# Reading a nanobody interface, one side chain at a time

The target is a *Paenibacillus* protein containing a dinitrogenase iron-molybdenum cofactor biosynthesis domain, and the binder is a 124-residue nanobody.

Target sequence: MKIAFASNGGRTLDCHFGQCTAFAIFEFGEKGYRLLETRTLPVLQEETEECDKFQQRVDQIRDCTVLFVVKIGGDAVKKVLEAGIILLQSEQGSEIVPQLDQLRLMLKERPPLWLVKALNKGK

Starting nanobody: EVQLLESGGGEVQPGGSLRLSCAASGFTFSSYAMSWYRQAPGKQREWVSTISTDGSTRYAESVKGRFTISRDNAKNTLYLQMSSLRAEDTAVYYCARMVRLRTGTWIKINLDVWGQGTLVTVKP

Structure prediction before any mutation:
């Protein structure tokens, strides 16, 4: 499955979903994980409505099953969930690789049903 | 088993009103935020409204002032009162349970259960 991280720098979860400049995209599965790409978000015109900005951001990750953020506003949450994406909110400054390691450990030991379903959906 | 069952859909004239219901079973209804989503023919599913566990409500701009979401926790039922209905409101309406769960250092948020939907048709 594909996992997106809202991250300006690509190492930590360092930005609000509505203000991030990039998504780090990882492939994740039973064999581990790897960075696929960084998707840079376009600079939008000042006249662009806030709901259109959230939709454009969600469209960049529609192929992902899971999104990690540090902060996200209530309207953006609804747009993410509309796309069928599972949202994981982490603490400010959390490092991306430890999050992936935690997911991998969960998968190896006693995978919760939501993680099993997410992996199957991403196939 | 967690189940959601929508009812109250039907045909209505423009400017008319309908009340949708969503009967919930198999979980502690009062502990979950609940949402309405809709899907018109040939379009992507879109968010309509959400009611939180504390009763606070949010609406999509397209329905604000016309639709009212409510819940009766004693009856395990979610409602959507629709008024001033327009042709663009024609869709299958779904209720969905929003899960917000602390998992270690994460808060997991997703829509994990959907109803089968109820059709609303606004005729010319």
């Amino acid at each position: 499955m594909k996992i997106a991280f809202a991250s300006n720098g690509g190492r930590t979860l360092d930005c609000h979903f509505g203000q991030c400049t990039a998504f780090a995209i990882f492939e994740f599965g039973e064999k581990g994980y790897r960075l696929l790409e960084t998707r840079t978000l376009p600079v939008l015109q000042e006249e662009t409505e806030e709901c259109d900005k959230f939709q454009q951001r969600v469209d960049q990750i529609r192929d992902c099953t899971v999104l990690f953020v540090v902060k996200i506003g209530g309207d953006a949450v609804k747009k993410v969930l509309e796309a069928g994406i599972i949202l994981l909110q982490s603490e400010q400054g959390s490092e991306i690789v430890p999050q992936l390691d935690q997911l991998r450990l969960m998968l190896k030991e006693r995978p919760p049903l939501w993680l099993v379903k997410a992996l199957n959906k991403g196939k | 088993e967690v189940q959601l069952l929508e009812s109250g859909g039907g045909e209505v004239q423009p400017g008319g009103s309908l009340r949708l219901s969503c009967a919930a079973s198999g979980f502690t209804f009062s502990s979950y935020a609940m949402s309405w989503y809709r899907q018109a023919p040939g379009k992507q599913r879109e968010w309509v409204s959400t009611i939180s566990t504390d009763g606070s409500t949010r609406y999509a701009e397209s329905v604000k002032g016309r639709f009212t979401i409510s819940r009766d926790n004693a009856k395990n039922t979610l409602y959507l009162q629709m008024s001033s209905l327009r042709a663009e409101d024609t869709a299958v309406y779904y209720c969905a349970r929003m899960v917000r769960l602390r998992t270690g250092t994460w808060i997991k948020i997703n829509l994990d259960v959907w109803g089968q939907g109820t059709l609303v048709t606004v005729k010319p």

The site centres on a target strand running from Ile86 to Gln89, with nearby helices contributing hydrophobic residues such as Leu81 and Trp114 and charged ones such as Asp75 and Lys78. The nanobody's CDR3 loop pairs with that strand, backbone to backbone, while CDR2 and the framework meet the helix carrying Lys78. Residues are numbered sequentially along each chain, without an antibody numbering scheme.

All structures and binding outcomes here are computed, not measured. Each candidate is built on the best design so far, the working design, and compared with it.

## 1. Lys108→Val

The predicted effect of Lys108→Val on binding, judged against the starting nanobody, is an improvement. In CDR3, the lysine lies against the target's Ile86, Leu88 and Trp114, and valine keeps the latter two contacts. This hydrophobic patch probably suits a compact, uncharged side chain, and valine's branched shape also favors a strand conformation. Val108 joins the working design.

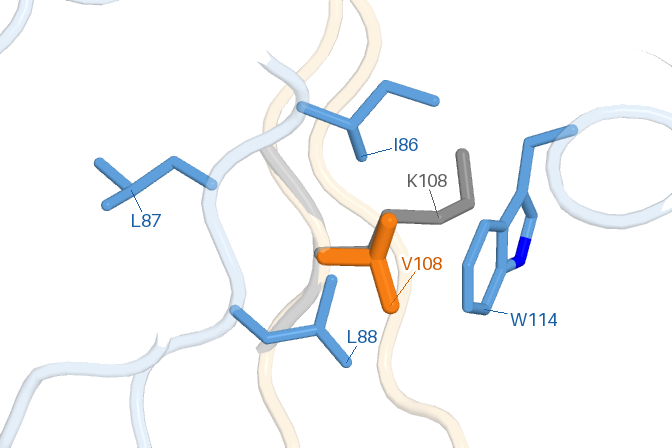
Lys108→Val, with the old side chain in gray, the new one in orange, and target residues Ile86, Leu87, Leu88 and Trp114 in blue. Dashes in these pictures mark polar contacts in a single prediction; the text goes by what most predictions agree on, which may be fewer bonds.

## 2. Trp106→Ile

The thing to know about Trp106→Ile is that it leaves predicted binding about the same. This CDR3 tryptophan touches the target's Phe68, Leu88, Ser90, Gln102, Leu103 and Met106, and hydrogen-bonds to Gln99. Isoleucine retains only Phe68 and Leu88, so the ring's wider reach may be worth less than it looks. The working design keeps tryptophan.

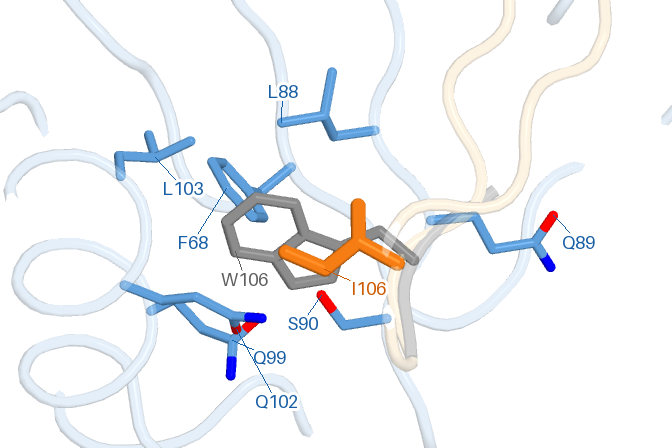
Trp106→Ile among target residues including Phe68, Leu88 and Gln99.

## 3. Leu111→Gly

Carrying Leu111→Gly, the modelled complex appears far less stable than the working design. The CDR3 leucine rests on the target's Leu81, whereas the glycine variant cannot be placed reliably on the target. Lost hydrophobic packing and a floppier loop are both plausible causes.

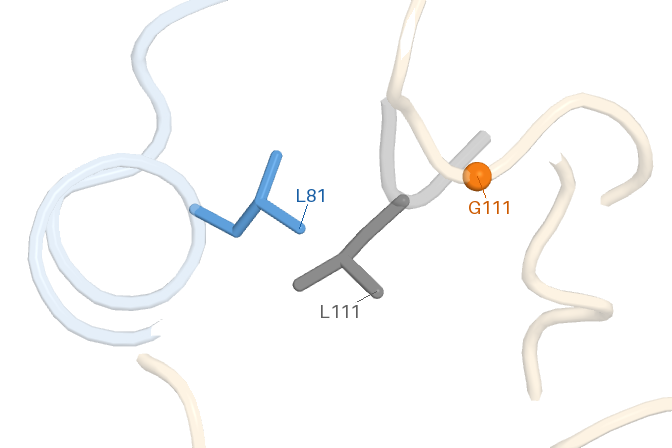
Leu111→Gly beside the target's Leu81.

## 4. Met98→Lys/Trp106→Leu

Together, Met98→Lys/Trp106→Leu produce predicted binding roughly equivalent to the working design's. CDR3 position 98 only grazes the target's Leu81 with either side chain. Leucine at 106 keeps contact with the target's Phe68 and Ser90, again suggesting that a smaller hydrophobic residue can serve here. Neither substitution is kept.

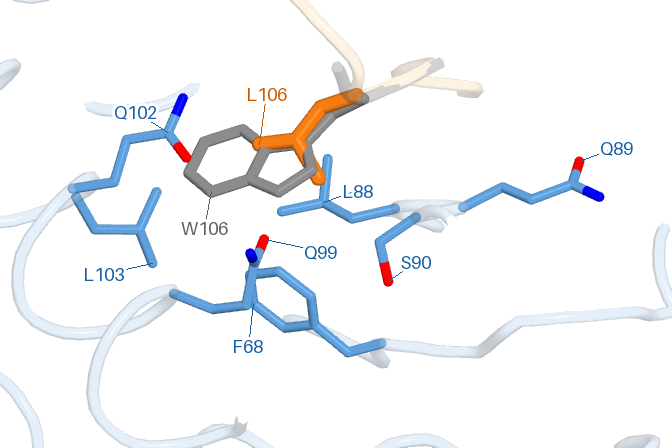
Trp106→Leu with target residues including Phe68, Leu88 and Ser90.

## 5. Thr50→Tyr

The computed effect of Thr50→Tyr on binding is essentially neutral. In CDR2, threonine hardly reaches the target's Lys78, while the larger tyrosine settles against it. The added contact brings no evident benefit, and threonine stays.

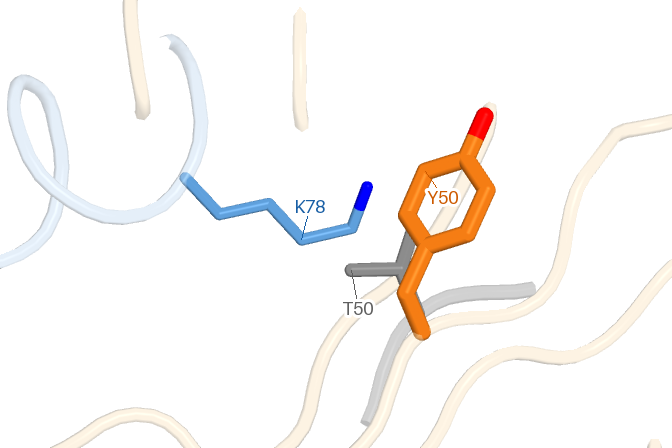
Thr50→Tyr next to the target's Lys78.

## 6. Arg58→Ala/Asp112→Glu

The pair Arg58→Ala/Asp112→Glu is predicted to weaken the interaction. In CDR2, alanine gives up arginine's salt bridge to the target's Asp75 and only brushes Lys78. In CDR3, glutamate turns a marginal contact with the target's Lys117 into a backbone hydrogen bond. Leaving position 58 without a charge pairing may be the cost, but the two substitutions cannot be separated.

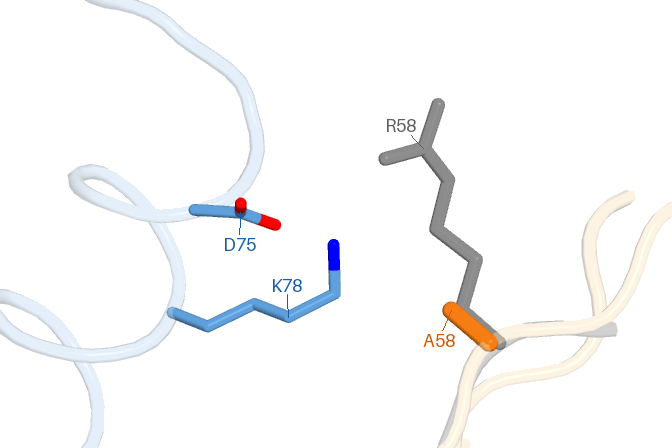
Arg58→Ala with the target's Asp75 and Lys78.

## 7. Ile109→Pro

With Ile109→Pro, the complex is predicted to be much less stable. This CDR3 isoleucine nestles against the target's Leu81 and Leu87, and its backbone hydrogen-bonds to that of Leu87. The proline variant yields no trustworthy bound structure. Proline lacks an amide hydrogen and constrains the chain, so it probably disrupts the strand pairing.

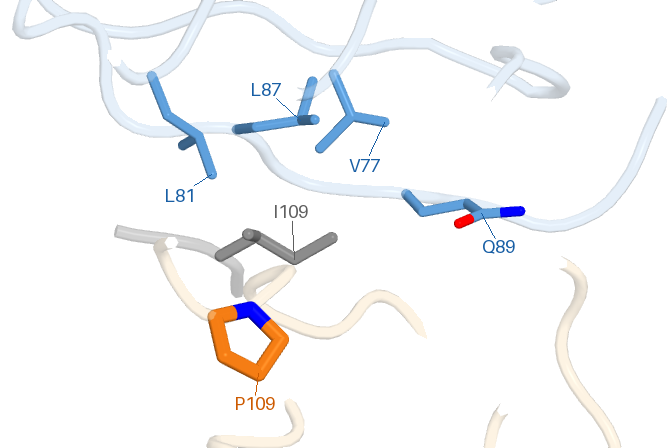
Ile109→Pro near the target's Val77, Leu81, Leu87 and Gln89.

## 8. Ile109→Leu

Compared with the working design, Ile109→Leu produces looser predicted binding. Leucine preserves the backbone bond and packing with the target's Leu87 but loses Leu81. Since the two side chains are isomers, shape is the likely explanation: isoleucine branches closer to the backbone and reaches both target leucines.

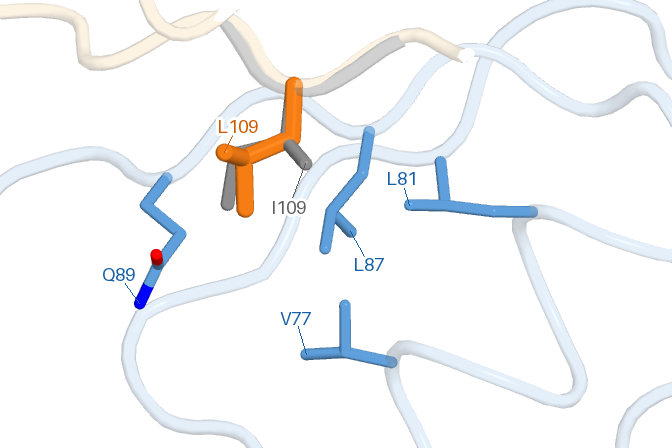
Ile109→Leu with the target's Val77, Leu81, Leu87 and Gln89.

## 9. Ile109→Thr

The expected effect of Ile109→Thr is a large reduction in binding. No dependable bound arrangement emerges, so the new contacts are unknown. Threonine branches like isoleucine but is smaller and polar, which suggests that the target's Leu81 and Leu87 need hydrophobic bulk as well as shape. Isoleucine stays.

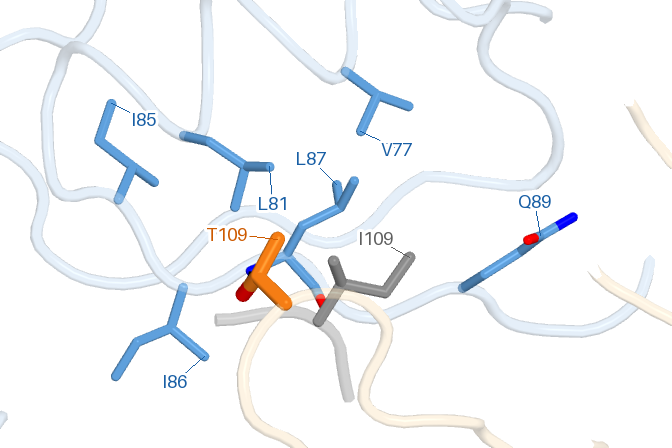
Ile109→Thr among target residues including Leu81, Ile86 and Leu87.

## 10. Thr103→Val/Asn110→Asp

What matters about Thr103→Val/Asn110→Asp is that it strengthens the modelled interaction. Both positions are in CDR3. Valine touches the target's Met106, as threonine does. Aspartate keeps asparagine's contact with the target's Ile86 and adds a salt bridge to Lys117, which also gains a backbone hydrogen bond with the binder's Leu111.

The new charge pair is an appealing explanation, though neither substitution is tested alone. Both enter the working design.

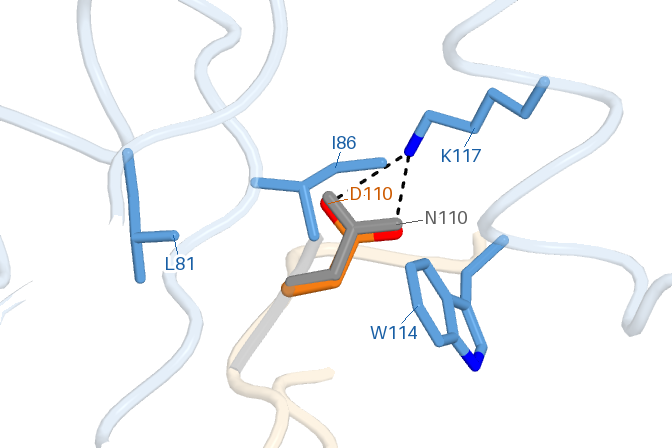
Asn110→Asp with the target's Leu81, Ile86, Trp114 and Lys117.

## 11. Trp106→Ser/Asp110→Ile

Carrying Trp106→Ser/Asp110→Ile, the computed complex appears far less stable. Serine hydrogen-bonds to the target's Ser90 and Gln99 but abandons tryptophan's hydrophobic contacts. Isoleucine still meets the target's Ile86, yet the salt bridge to Lys117 disappears, as does that lysine's bond with the binder's Leu111.

Either substitution could account for the drop. Contacts gained in CDR2, from Thr50 to the target's Lys78 and from Arg58 to its Asp75, do not make up for it.

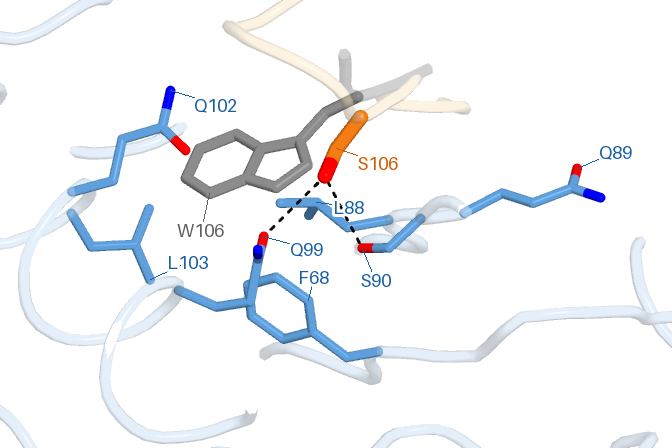
Trp106→Ser with target residues including Phe68, Ser90 and Gln99.

## 12. Leu101→Val

Leu101→Val in the binder produces about the same predicted binding. The CDR3 leucine only skims the target's Trp114, and valine makes no lasting target contact, so there seems to be little to lose. The working design is unchanged.

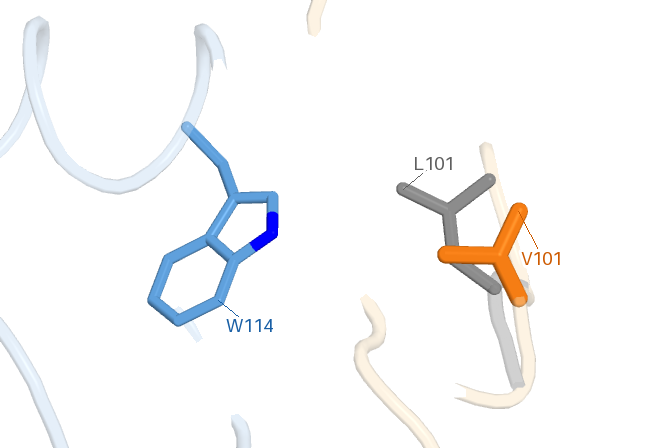
Leu101→Val near the target's Trp114.

## 13. Thr105→Ser

Judged against the working design, the predicted effect of Thr105→Ser is neutral. Either CDR3 side chain lies against the target's Glu91, so threonine's extra methyl group appears dispensable. The binder's Thr50 also picks up contact with the target's Lys78, without a clear payoff. Serine is not adopted.

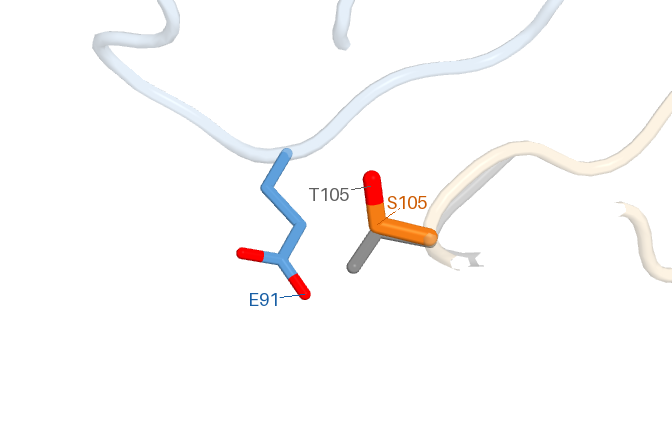
Thr105→Ser beside the target's Glu91.

## 14. Ile107→Leu

The point about Ile107→Leu is that it leaves the modelled interaction much as it is. This CDR3 position holds the target's Gln89 through a hydrogen bond between backbones, which both residues make. That probably explains the tolerance, and isoleucine remains.

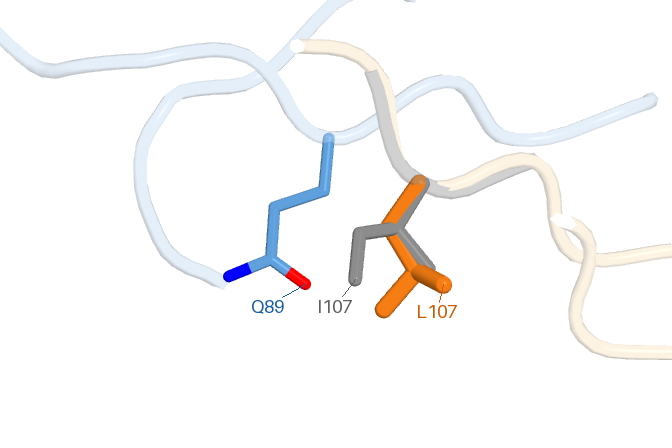
Ile107→Leu alongside the target's Gln89.

## 15. Arg58→Asp

With Arg58→Asp, the predicted complex appears more stable than the working design. In that design, the CDR2 arginine sits near the target's Lys78, positive against positive, and no longer shows its earlier bridge to Asp75. Aspartate forms a salt bridge with Lys78, though it now has the target's Asp75 as a like-charged neighbor. The trade seems favorable, and Asp58 is carried forward.

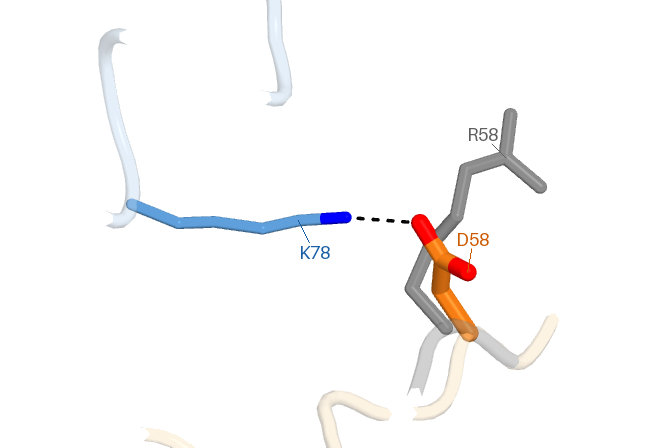
Arg58→Asp next to the target's Lys78.

## 16. Val108→Tyr/Asp110→Ala

Val108→Tyr/Asp110→Ala produces looser computed binding. Tyrosine keeps valine's contacts with the target's Leu88 and Trp114 and adds Ile86. Alanine, however, scarcely reaches the target's Leu81 and Ile86 and cannot bridge to Lys117. The binder's Leu111 also loses its bond to that lysine, and its Thr105 loses contact with the target's Glu91. The missing charge pair is a reasonable suspect, but tyrosine may share the blame.

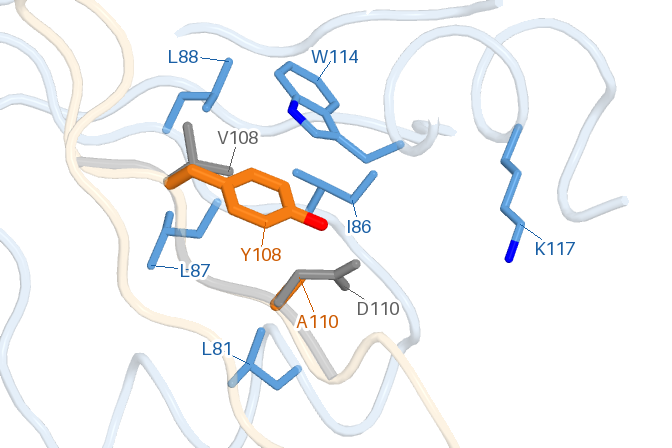
Val108→Tyr/Asp110→Ala with target residues including Ile86, Leu88, Trp114 and Lys117.

## 17. Leu111→Gln

The effect of Leu111→Gln on predicted binding is a steep reduction. Glutamine retains both the packing with the target's Leu81 and the backbone bond to Lys117, so the contacts alone do not explain it. Taken with the glycine variant, the result suggests that this position needs a hydrophobic side chain.

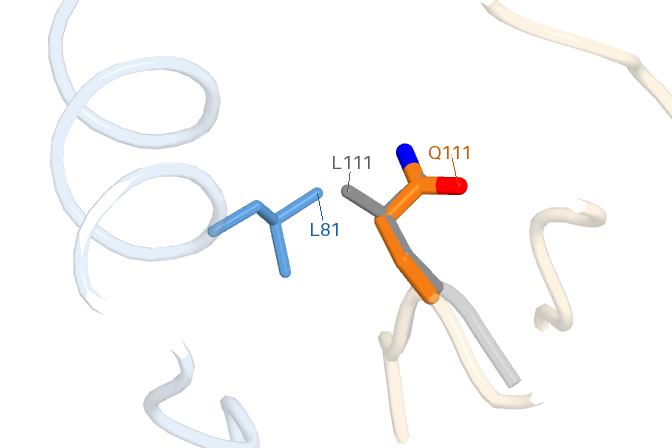
Leu111→Gln beside the target's Leu81.

## 18. Asp112→Trp

Asp112→Trp is expected to weaken the interaction greatly. Aspartate lightly touches the target's Lys117, and tryptophan makes similarly faint contact with its Leu113, while the binder's Trp47 gains packing against the target's Glu82. These shifts do not account for so large a loss. The bulky ring might disturb the shape of CDR3, and aspartate stays.

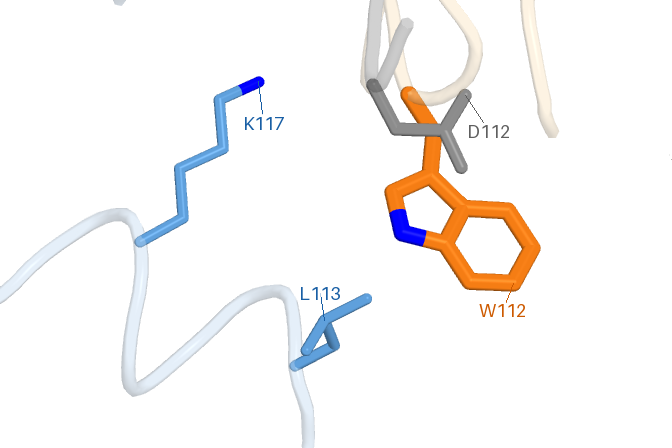
Asp112→Trp near the target's Leu113 and Lys117.

## The resulting design

The best design in the series is candidate 15, which carries Arg58→Asp/Thr103→Val/Lys108→Val/Asn110→Asp. Its predicted binding is far better than the starting nanobody's, although confidence in the modelled interface is moderate.

Final sequence: EVQLLESGGGEVQPGGSLRLSCAASGFTFSSYAMSWYRQAPGKQREWVSTISTDGSTDYAESVKGRFTISRDNAKNTLYLQMSSLRAEDTAVYYCARMVRLRVGTWIVIDLDVWGQGTLVTVKP

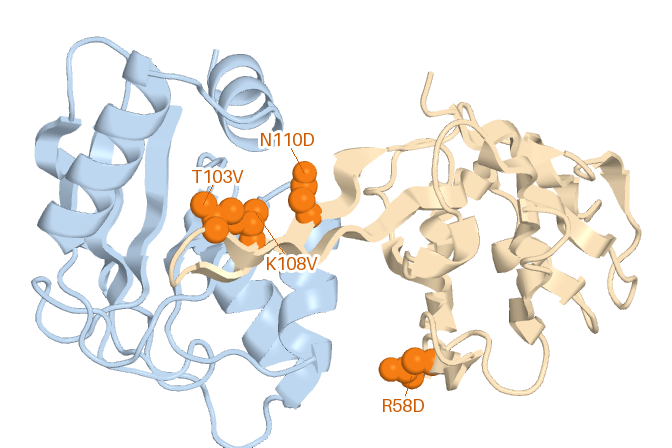
The whole final complex, with the target in pale blue, the binder in pale orange, and side chains that differ from the start as orange spheres.

## What this target wants from a binder

The predictions favor a CDR3 that pairs with the target's strand through the backbones of binder residues 107 and 109, while Ile109 and Leu111 cover the target's Leu81. Every replacement tried at those two hydrophobic anchors fares worse, even leucine at 109. At binder position 108, compact valine is preferred to lysine against the target's Leu88 and Trp114. Binder position 106 accepts isoleucine or leucine about as well as tryptophan, despite their smaller footprints.

Around this core, the predictions favor acidic side chains facing the target's lysines: Asp58 opposite Lys78, and probably Asp110 opposite Lys117, although position 110 only ever changes alongside another. The substitutions tried at binder positions 50, 98, 101, 105 and 107 make little difference.

The choices they argue against most clearly are proline or threonine at 109, glycine or glutamine at 111, and tryptophan at 112. Giving up the hydrophobic side chain at 106 together with the charge at 110 also carries a large predicted cost.